# A nanobody against a CatB-related O-acetyltransferase

Our target was a CatB-related O-acetyltransferase from Pseudomonadota: MSLFKKKTDNRLKGVTKIGAGNPNISLGSYSYMGKLSLYCWKDGYSLSIGRYCSLATELTVILGGEHDIDWVSTYPFISNWNMKHIEHKNTPKCRGNIVIEDDVWIGHGVTLLSGTTIGTGSVIGANTVIRGNIPPYSIVCGNPAKIIRKRFDEQLCKKLLESKWWMMDKDELSPFVEFMDQPLLFLERLSQK

We started from this nanobody: QVQLQESGGGLVQAGGSLRLSCAASGNTSEIFFMGWYRQAPGKEREFVAGIVRGYTNYADSVKGRFTISRDNAKNTVYLQMNSLKPEDTAVYYCAARYLTELEYYWGQGTQVTVSS

Predicted complex (target, then binder):
């Protein structure tokens, strides 16, 4: 083994990259997506999407472009006027990579801002603008985004997280799919020896 | 970290039976998945049968003819293959996986040839 083959992932054909950056994008096994506009102006940033995610269409991902609101102006004079003799202190920023964990459902028209993490099992309602860290199993809607509730009570969410069922491949998970509508039974069957 | 050794392959007439064995050694206590895959010449490796927590799963092409079982005391998984057909001809590979790892561990394979 001397070289790793680089995969071409046809599921990413709906991604339109906008801006001068060349962001890394990855989509975990069994996940699917529609059209997504990915804005990125600098190299070194990424959008990673975990396993078993259901991403709708008309999504917007913004990796960077955050202007300074505490300076005299929000206009990035140094960058736009190519003022190389001035240290690049007001270059628009990226707050970090965007991470979508596992088993996440993202509705139509959602916008994801830099530095966002969406925890496993969460649901993002249509046209939501997401900022920050969304805990696992959260239902989130709106702009500004708000956590409406958890999908399940706290104990069930914990047990589902501990099960790591999304780490199973199709050949492993298939015997348990018939129990997916009964979370406690699903967990009971998964824990049998 | 786990090592897998297949045995039991060979030449058999259509309609006949074979039993494959896969003995696991090394770090066997936390193996989550064990199963059988097969690869015919010029084709991709395909799933045959697997076992997770005592639950079995089979490819549609072998349901009702093949049975997977596990002997936990011997760390061995068996594939009983009945009513064999020429299209079952392939190299059969044992596979194992830990839940916390994405990579599969593979045996070296055992040839099964079903003649008309």
């Amino acid at each position: 083994m001397s070289l790793f083959k680089k995969k071409t992932d046809n599921r990413l054909k709906g991604v339109t990259k906008i801006g001068a950056g060349n962001p890394n994008i990855s989509l975990g096994s069994y996940s699917y997506m529609g059209k997504l506009s990915l804005y990125c102006w600098k190299d070194g940033y990424s959008l990673s999407i975990g396993r078993y995610c259901s991403l709708a269409t008309e999504l917007t991902v913004i990796l960077g472009g955050e202007h300074d609101i505490d300076w005299v102006s929000t206009y990035p004079f140094i960058s736009n006027w190519n003022m190389k003799h001035i240290e690049h202190k007001n270059t628009p920023k990226c707050r970090g990579n965007i991470v979508i964990e596992d088993d996440v459902w993202i509705g139509h028209g959602v916008t994801l801002l830099s530095g966002t993490t969406i925890g496993t099992g969460s649901v993002i309602g249509a046209n939501t603008v997401i900022r920050g860290n969304i805990p696992p199993y959260s239902i989130v809607c709106g702009n500004p985004a708000k956590i409406i509730r958890k999908r399940f009570d706290e104990q069930l969410c914990k047990k589902l997280l501990e099960s790591k069922w999304w780490m199973m491949d199709k050949d492993e998970l298939s015997p348990f799919v018939e129990f997916m509508d009964q979370p406690l039974l699903f967990l009971e069957r998964l824990s049998q020896k | 970290q786990v090592q897998l050794q297949e045995s039991g392959g060979g030449l058999v007439q259509a309609g006949g039976s074979l039993r494959l064995s896969c003995a696991a050694s090394g770090n066997t206590s936390e193996i989550f998945f064990m199963g059988w895959y097969r690869q015919a010449p010029g084709k991709e490796r395909e799933f045959v049968a697997g076992i997770v927590r005592g639950y079995t799963n089979y490819a549609d092409s072998v349901k009702g003819r093949f049975t997977i079982s596990r002997d936990n005391a011997k760390n061995t998984v068996y594939l009983q293959m009945n009513s064999l057909k020429p299209e079952d001809t392939a190299v059969y590979y044992c596979a194992a996986r830990y839940l916390t790892e994405l990579e599969y561990y593979w045996g070296q394979g055992t040839q099964v040839t079903v003649s008309s």

Residues are numbered sequentially along each chain, with no antibody numbering scheme. Every structure and outcome here was computed, and none was measured.

The site lay near the target's C-terminus. An acidic stretch, D169, D171 and E172, sat between the methionines M167 and M168 and a hydrophobic patch of P175, F176 and F179, with R189, L190 and Q192 nearby. The binder's CDR3 faced the methionines and acids, CDR2 covered the patch, and CDR1 touched M168 and E172. Framework residues Y37 and F47 met D171. A script chose the replacements, and each candidate was built on, and compared with, the best design so far.

## The acidic stretch and the hydrophobic patch

We began with R53L+N57K. The binder's R53 had rested against the target's Q192, while N57 had hydrogen-bonded to the backbone of D171 and touched P175. This candidate ranked far worse, and no reliable binding pose emerged. A long lysine may have been unable to reproduce asparagine's short backbone contact, though either replacement could have been responsible.

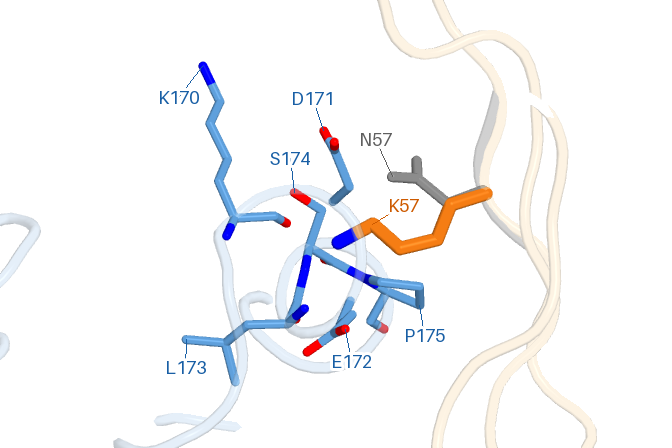
N57K overlaid on the earlier pose near the target's D171 and P175, with the old side chain gray, the new one orange and target residues blue. The close-ups each come from a single predicted structure, whose polar contacts are dashed; the text follows the consensus of the predictions, so the two can differ.

Next came T56D+R97T. The binder's T56 had only grazed P175, whereas R97 had formed a salt bridge with E172 and a hydrogen bond to the M167 backbone. Predicted binding was much weaker, with no dependable placement of the nanobody. Removing a positive charge and adding a negative one plausibly suited this acidic site poorly.

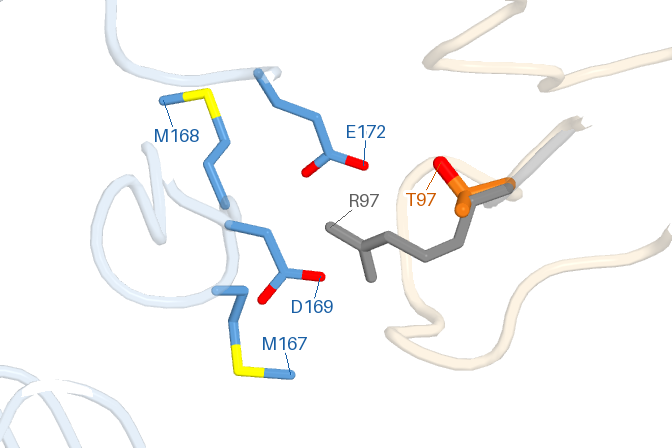
R97T overlaid on the earlier pose, with the target's M167, D169 and E172.

F33R+R97K changed that same arginine, along with a binder phenylalanine that had lain against E172. The pair was predicted to destabilize the complex severely, and the pose became uncertain. Positive charge alone was evidently insufficient, perhaps because the shapes of the ring and the arginine mattered too.

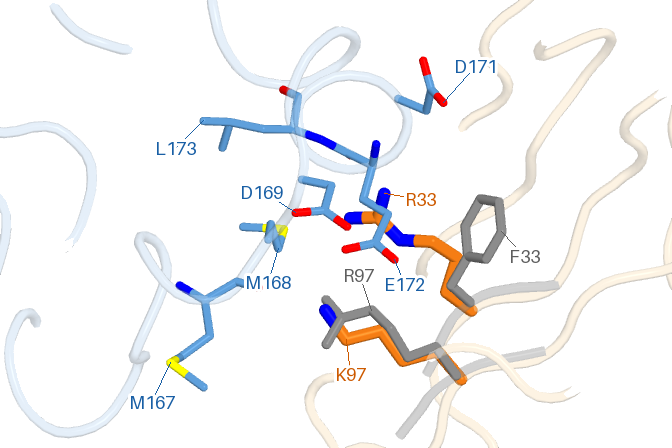
F33R and R97K overlaid on the earlier pose, around the target's M167, D169 and E172.

In R53S+Y55I+Y104K, three binder residues changed. R53 had touched Q192. Y55 had covered P175, F176 and R189 and hydrogen-bonded to Q192, and Y104 had hydrogen-bonded to D169 and E172. Predicted affinity increased, and this became the best design so far.

S53 now nestled against L190 and Q192, hydrogen-bonding to their backbones. I55 kept the packing on P175, F176 and R189, and K104 formed salt bridges with D169 and E172. Elsewhere, the binder's R97 settled against E172, and L99 shifted from M167 to K164. Serine's close approach and lysine's complementary charge both made chemical sense, but we could not divide the credit.

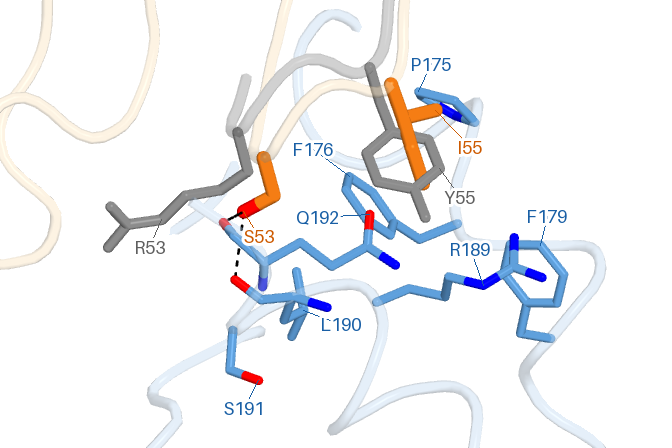
Y55I and R53S beside the target's P175, F176, L190 and Q192.

We then tried E30S+I55M. The binder's E30 had made no lasting contact, while I55 had sat on P175, F176 and R189. The candidate ranked better, so both replacements were carried forward. S30 also stayed clear of the target, but M55 exchanged R189 for F179, making its partners entirely nonpolar. Flexible methionine may have fitted the patch more closely, although shedding a negative charge at position 30 could also have helped.

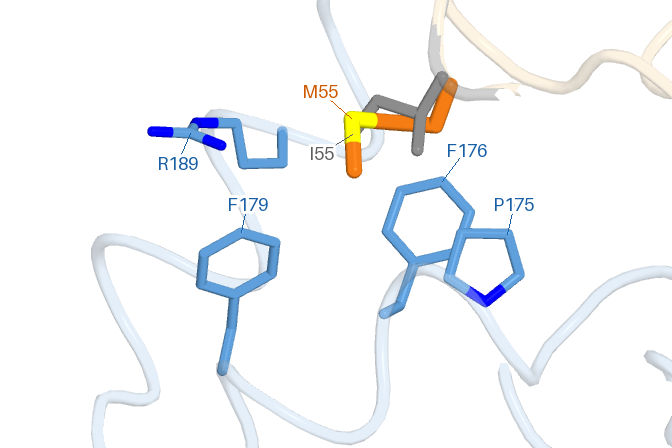
I55M with the target's P175, F176, F179 and R189.

V52I+L99M altered a binder valine that had touched E172 and F176, and the leucine against K164. The ranking was essentially unchanged, and we kept the previous design. I52 had the same partners as valine, M99 only skimmed S163, K164 and M167, and the binder's S53 lost its packing on L190. The extra methyl group at position 52 appeared to be tolerated without reaching anything new.

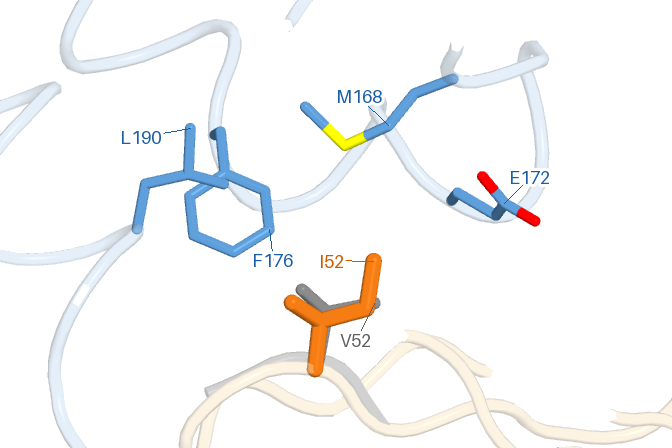
V52I near the target's E172 and F176.

## Around L190 and Q192

S53G+N57D replaced two binder residues that had hydrogen-bonded to the target's backbone, S53 at L190 and Q192, and N57 at D171. The result was expected to be a much weaker binder and had no trustworthy pose. Glycine has no hydroxyl, and aspartate would have put a negative charge beside D171, so either could have been costly.

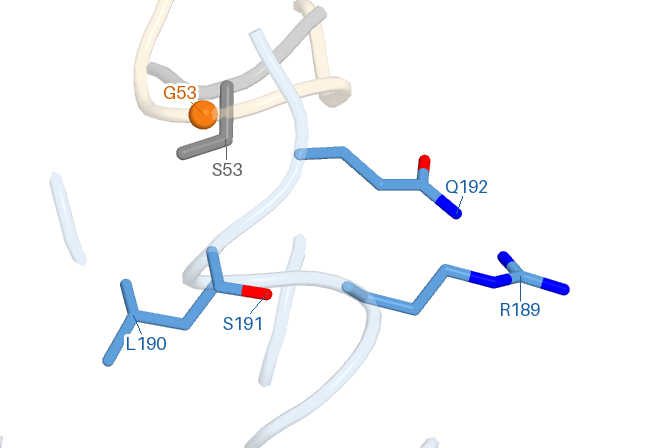
S53G beside the target's L190 and Q192.

F32M+S53E changed that serine again, together with the binder's ring against M168. Predicted affinity decreased sharply. M32 found no stable partner, E53 merely brushed R189, L190 and Q192, and the binder's L99 came away from K164. Glutamate formed no salt bridge with R189, so apparently nothing made up for the lost hydrogen bonds and packing.

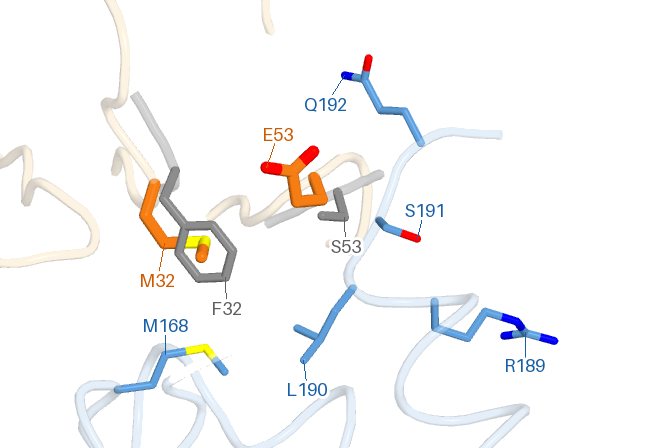
S53E and F32M with the target's M168, R189, L190 and Q192.

With F33R+T56R, we returned to the binder's ring on E172 and the threonine at the edge of P175. This ranked far worse, and the nanobody could not be placed with confidence. Both candidates carrying R33 had now behaved this way, suggesting that the ring was useful, though neither isolated it.

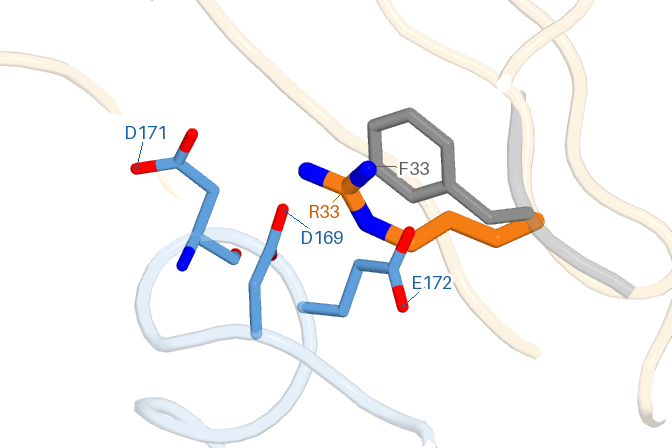
F33R overlaid on the earlier pose near the target's D169, D171 and E172.

S53R+M55Y+R97K restored two starting residues and exchanged one positive side chain for another. The binder's S53 had held the L190 and Q192 backbones, M55 had covered the hydrophobic patch, and R97 had paired with E172. Predicted binding was weaker.

R53 kept the hydrogen bond to L190 but only packed against Q192. Y55 regained R189 and its bond to Q192 while giving up F179. K97 bridged to D169 and E172 and bonded to the M167 backbone, but it also came close to the target's R51. That repulsion may have offset some of the attraction.

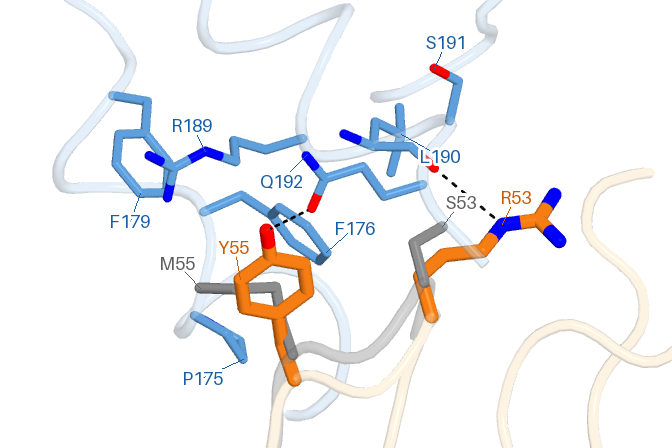
M55Y and S53R among the target's F176, F179, R189, L190 and Q192.

F33Y+M55Y put tyrosines in place of the binder's phenylalanine on E172 and its methionine on P175, F176 and F179. A large decrease in predicted affinity followed. Y33 still touched E172, and Y55 covered the patch while hydrogen-bonding to R189 and Q192. However, the binder's S53 lost its packing on L190, and K104 lost its salt bridge with E172. The larger side chains may have disturbed the wider fit, but the contacts left the size of the drop unexplained.

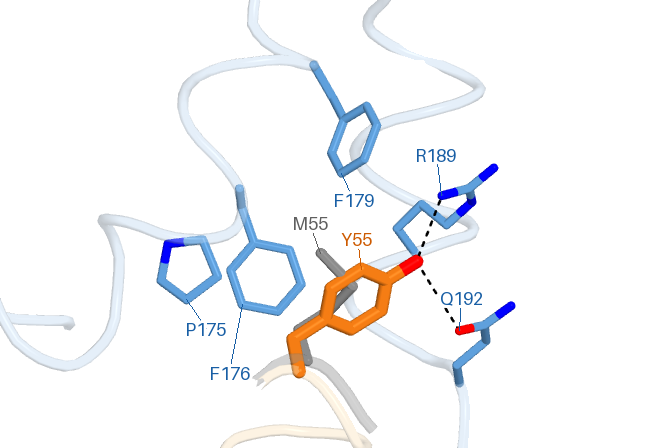
M55Y against the target's P175, F176, F179, R189 and Q192.

In S53Y+L99V, the binder's serine had been bonded to the L190 and Q192 backbones, and its leucine had leaned on K164. The candidate was predicted to destabilize the complex markedly. Y53 packed on F176 and L190 without those hydrogen bonds, and V99 scarcely reached M167. The binder's F32 gained contact with E172, and R97 with D169 and the M167 backbone, but these gains apparently could not repay the losses.

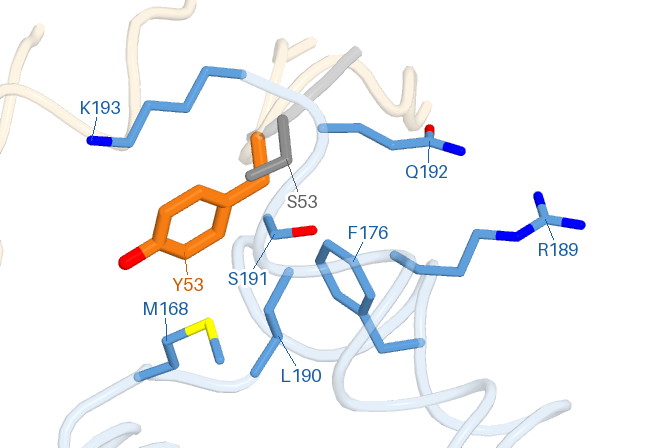
S53Y near the target's F176, L190 and Q192.

## The acids and the methionines

G54V+K104L changed a binder glycine with no persistent contact and the lysine that had bridged D169 and E172. It ranked far worse. V54 reached Q192 and K193, but L104 had no steady partner, and the binder's Y37 lost its hydrogen bond to D171. Leaving the acids without their lysine was a likely cause, though valine might also have strained the CDR2 turn.

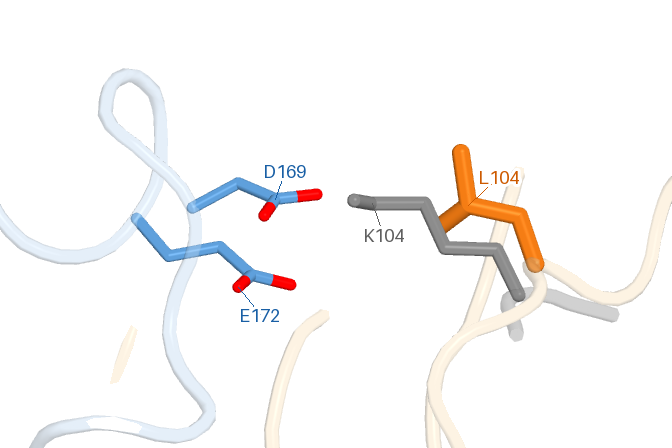
K104L opposite the target's D169 and E172.

R97S+L99H replaced the binder's arginine paired with E172 and its leucine on K164. Predicted binding was far weaker. S97 hydrogen-bonded to E172 and H99 to the S163 backbone, while the binder's S53 no longer packed on L190. A neutral hydrogen bond was probably a poor substitute for arginine's charge and packing.

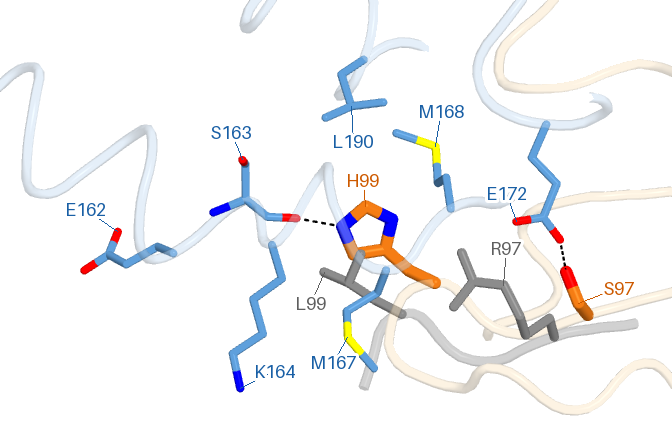
L99H and R97S with the target's S163, K164 and E172.

S53Q+R97S changed the same arginine, this time with the binder's serine at L190 and Q192. The outcome was a much lower predicted affinity. Q53 preserved the backbone hydrogen bonds and packed on F176 and Q192, and S97 again bonded to E172. The binder's N57 lost its bond to D171, and L99 left K164. Since glutamine kept much of serine's role, suspicion fell mainly on the missing arginine.

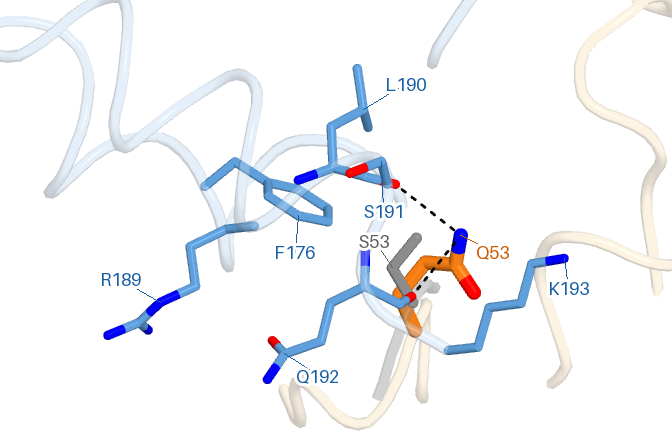
S53Q beside the target's F176, L190 and Q192.

F32L+L99T made two binder side chains smaller, the ring on M168 and the leucine on K164. This pair was predicted to stabilize the complex and became the best design so far. L32 touched both M168 and L190, T99 only lightly met S163, K164 and M167, and the binder's R97 gained packing on M168. Branched leucine may have fitted well between its nonpolar partners, although threonine's share was not tested separately.

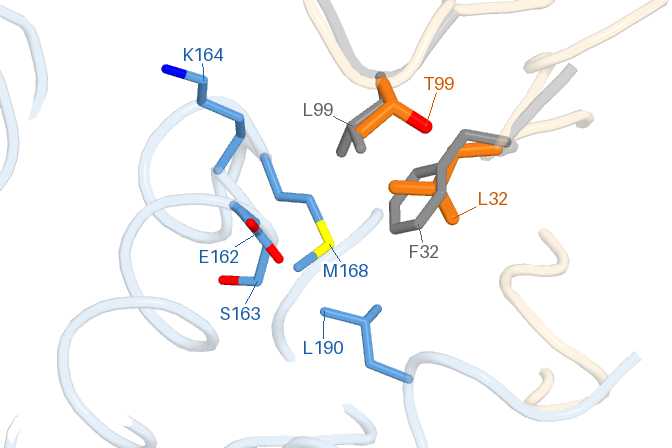
L99T and F32L with the target's S163, K164, M168 and L190.

V52Y+S53D+T99F came next. The binder's V52 had packed on E172 and F176, S53 had bonded to the L190 and Q192 backbones, and T99 had grazed S163, K164 and M167. We obtained a far weaker predicted binder with no credible pose. The new rings may have crowded the interface, and aspartate could not donate a hydrogen bond as serine could.

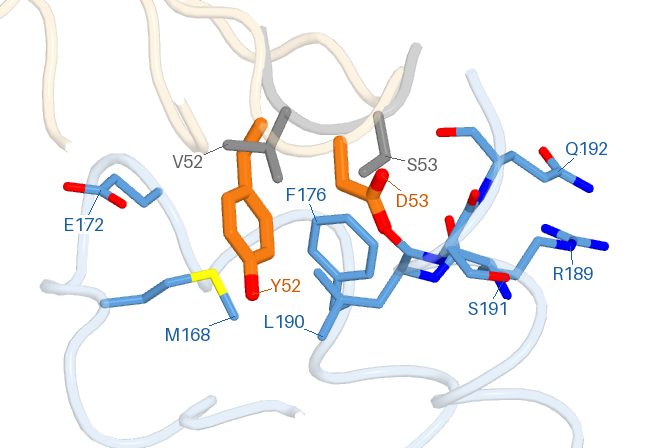
V52Y and S53D overlaid on the earlier pose near the target's E172, F176, L190 and Q192.

T56N+R97A replaced the binder's threonine beside P175 and the arginine that by now lay against M167 and M168 as well as pairing with E172. It ranked much worse, and its pose was unresolved. Alanine offered neither charge nor reach, which probably mattered more than the change at the peripheral threonine.

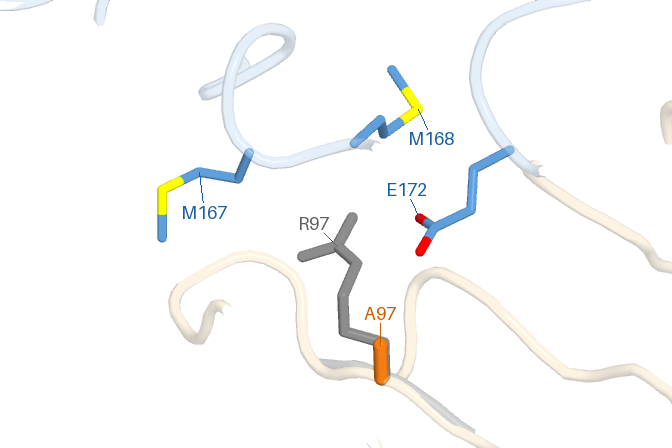
R97A overlaid on the earlier pose, with the target's M167, M168 and E172.

## The whole interface

The best design overall carried E30S+F32L+R53S+Y55M+L99T+Y104K. It ranked far better than the starting nanobody, and its interface was predicted with confidence.

Its sequence was: QVQLQESGGGLVQAGGSLRLSCAASGNTSSILFMGWYRQAPGKEREFVAGIVSGMTNYADSVKGRFTISRDNAKNTVYLQMNSLKPEDTAVYYCAARYTTELEKYWGQGTQVTVSS

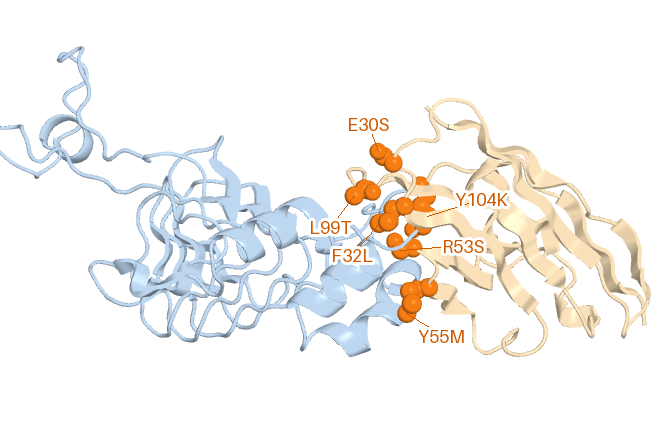
The final complex, with the target pale blue, the binder pale orange and side chains that differ from the start as orange spheres.

So what did this target want? At the acidic stretch, the predictions favored long, positive binder side chains: arginine at 97, pairing with E172 while lying along M167 and M168, and lysine at 104, bridging D169 and E172. Around them, the binder kept F33 on E172, Y37 and F47 on D171, N57 at the D171 backbone, and L102 on R51 and M167.

On the nonpolar surfaces, they favored flexible or moderately sized hydrophobic residues: methionine at 55 over P175, F176 and F179, leucine at 32 against M168 and L190, and valine or isoleucine at 52. At 53 they favored a small hydrogen-bonding serine for the L190 and Q192 backbones, while position 99 needed little contact.

The predictions argued against replacing R97, making 104 hydrophobic, putting charge at 33 or 57, placing acids at 53, or adding aromatic bulk to CDR2. Because every candidate combined replacements, these preferences remained inferences, and none of the designs was shown to bind in the laboratory.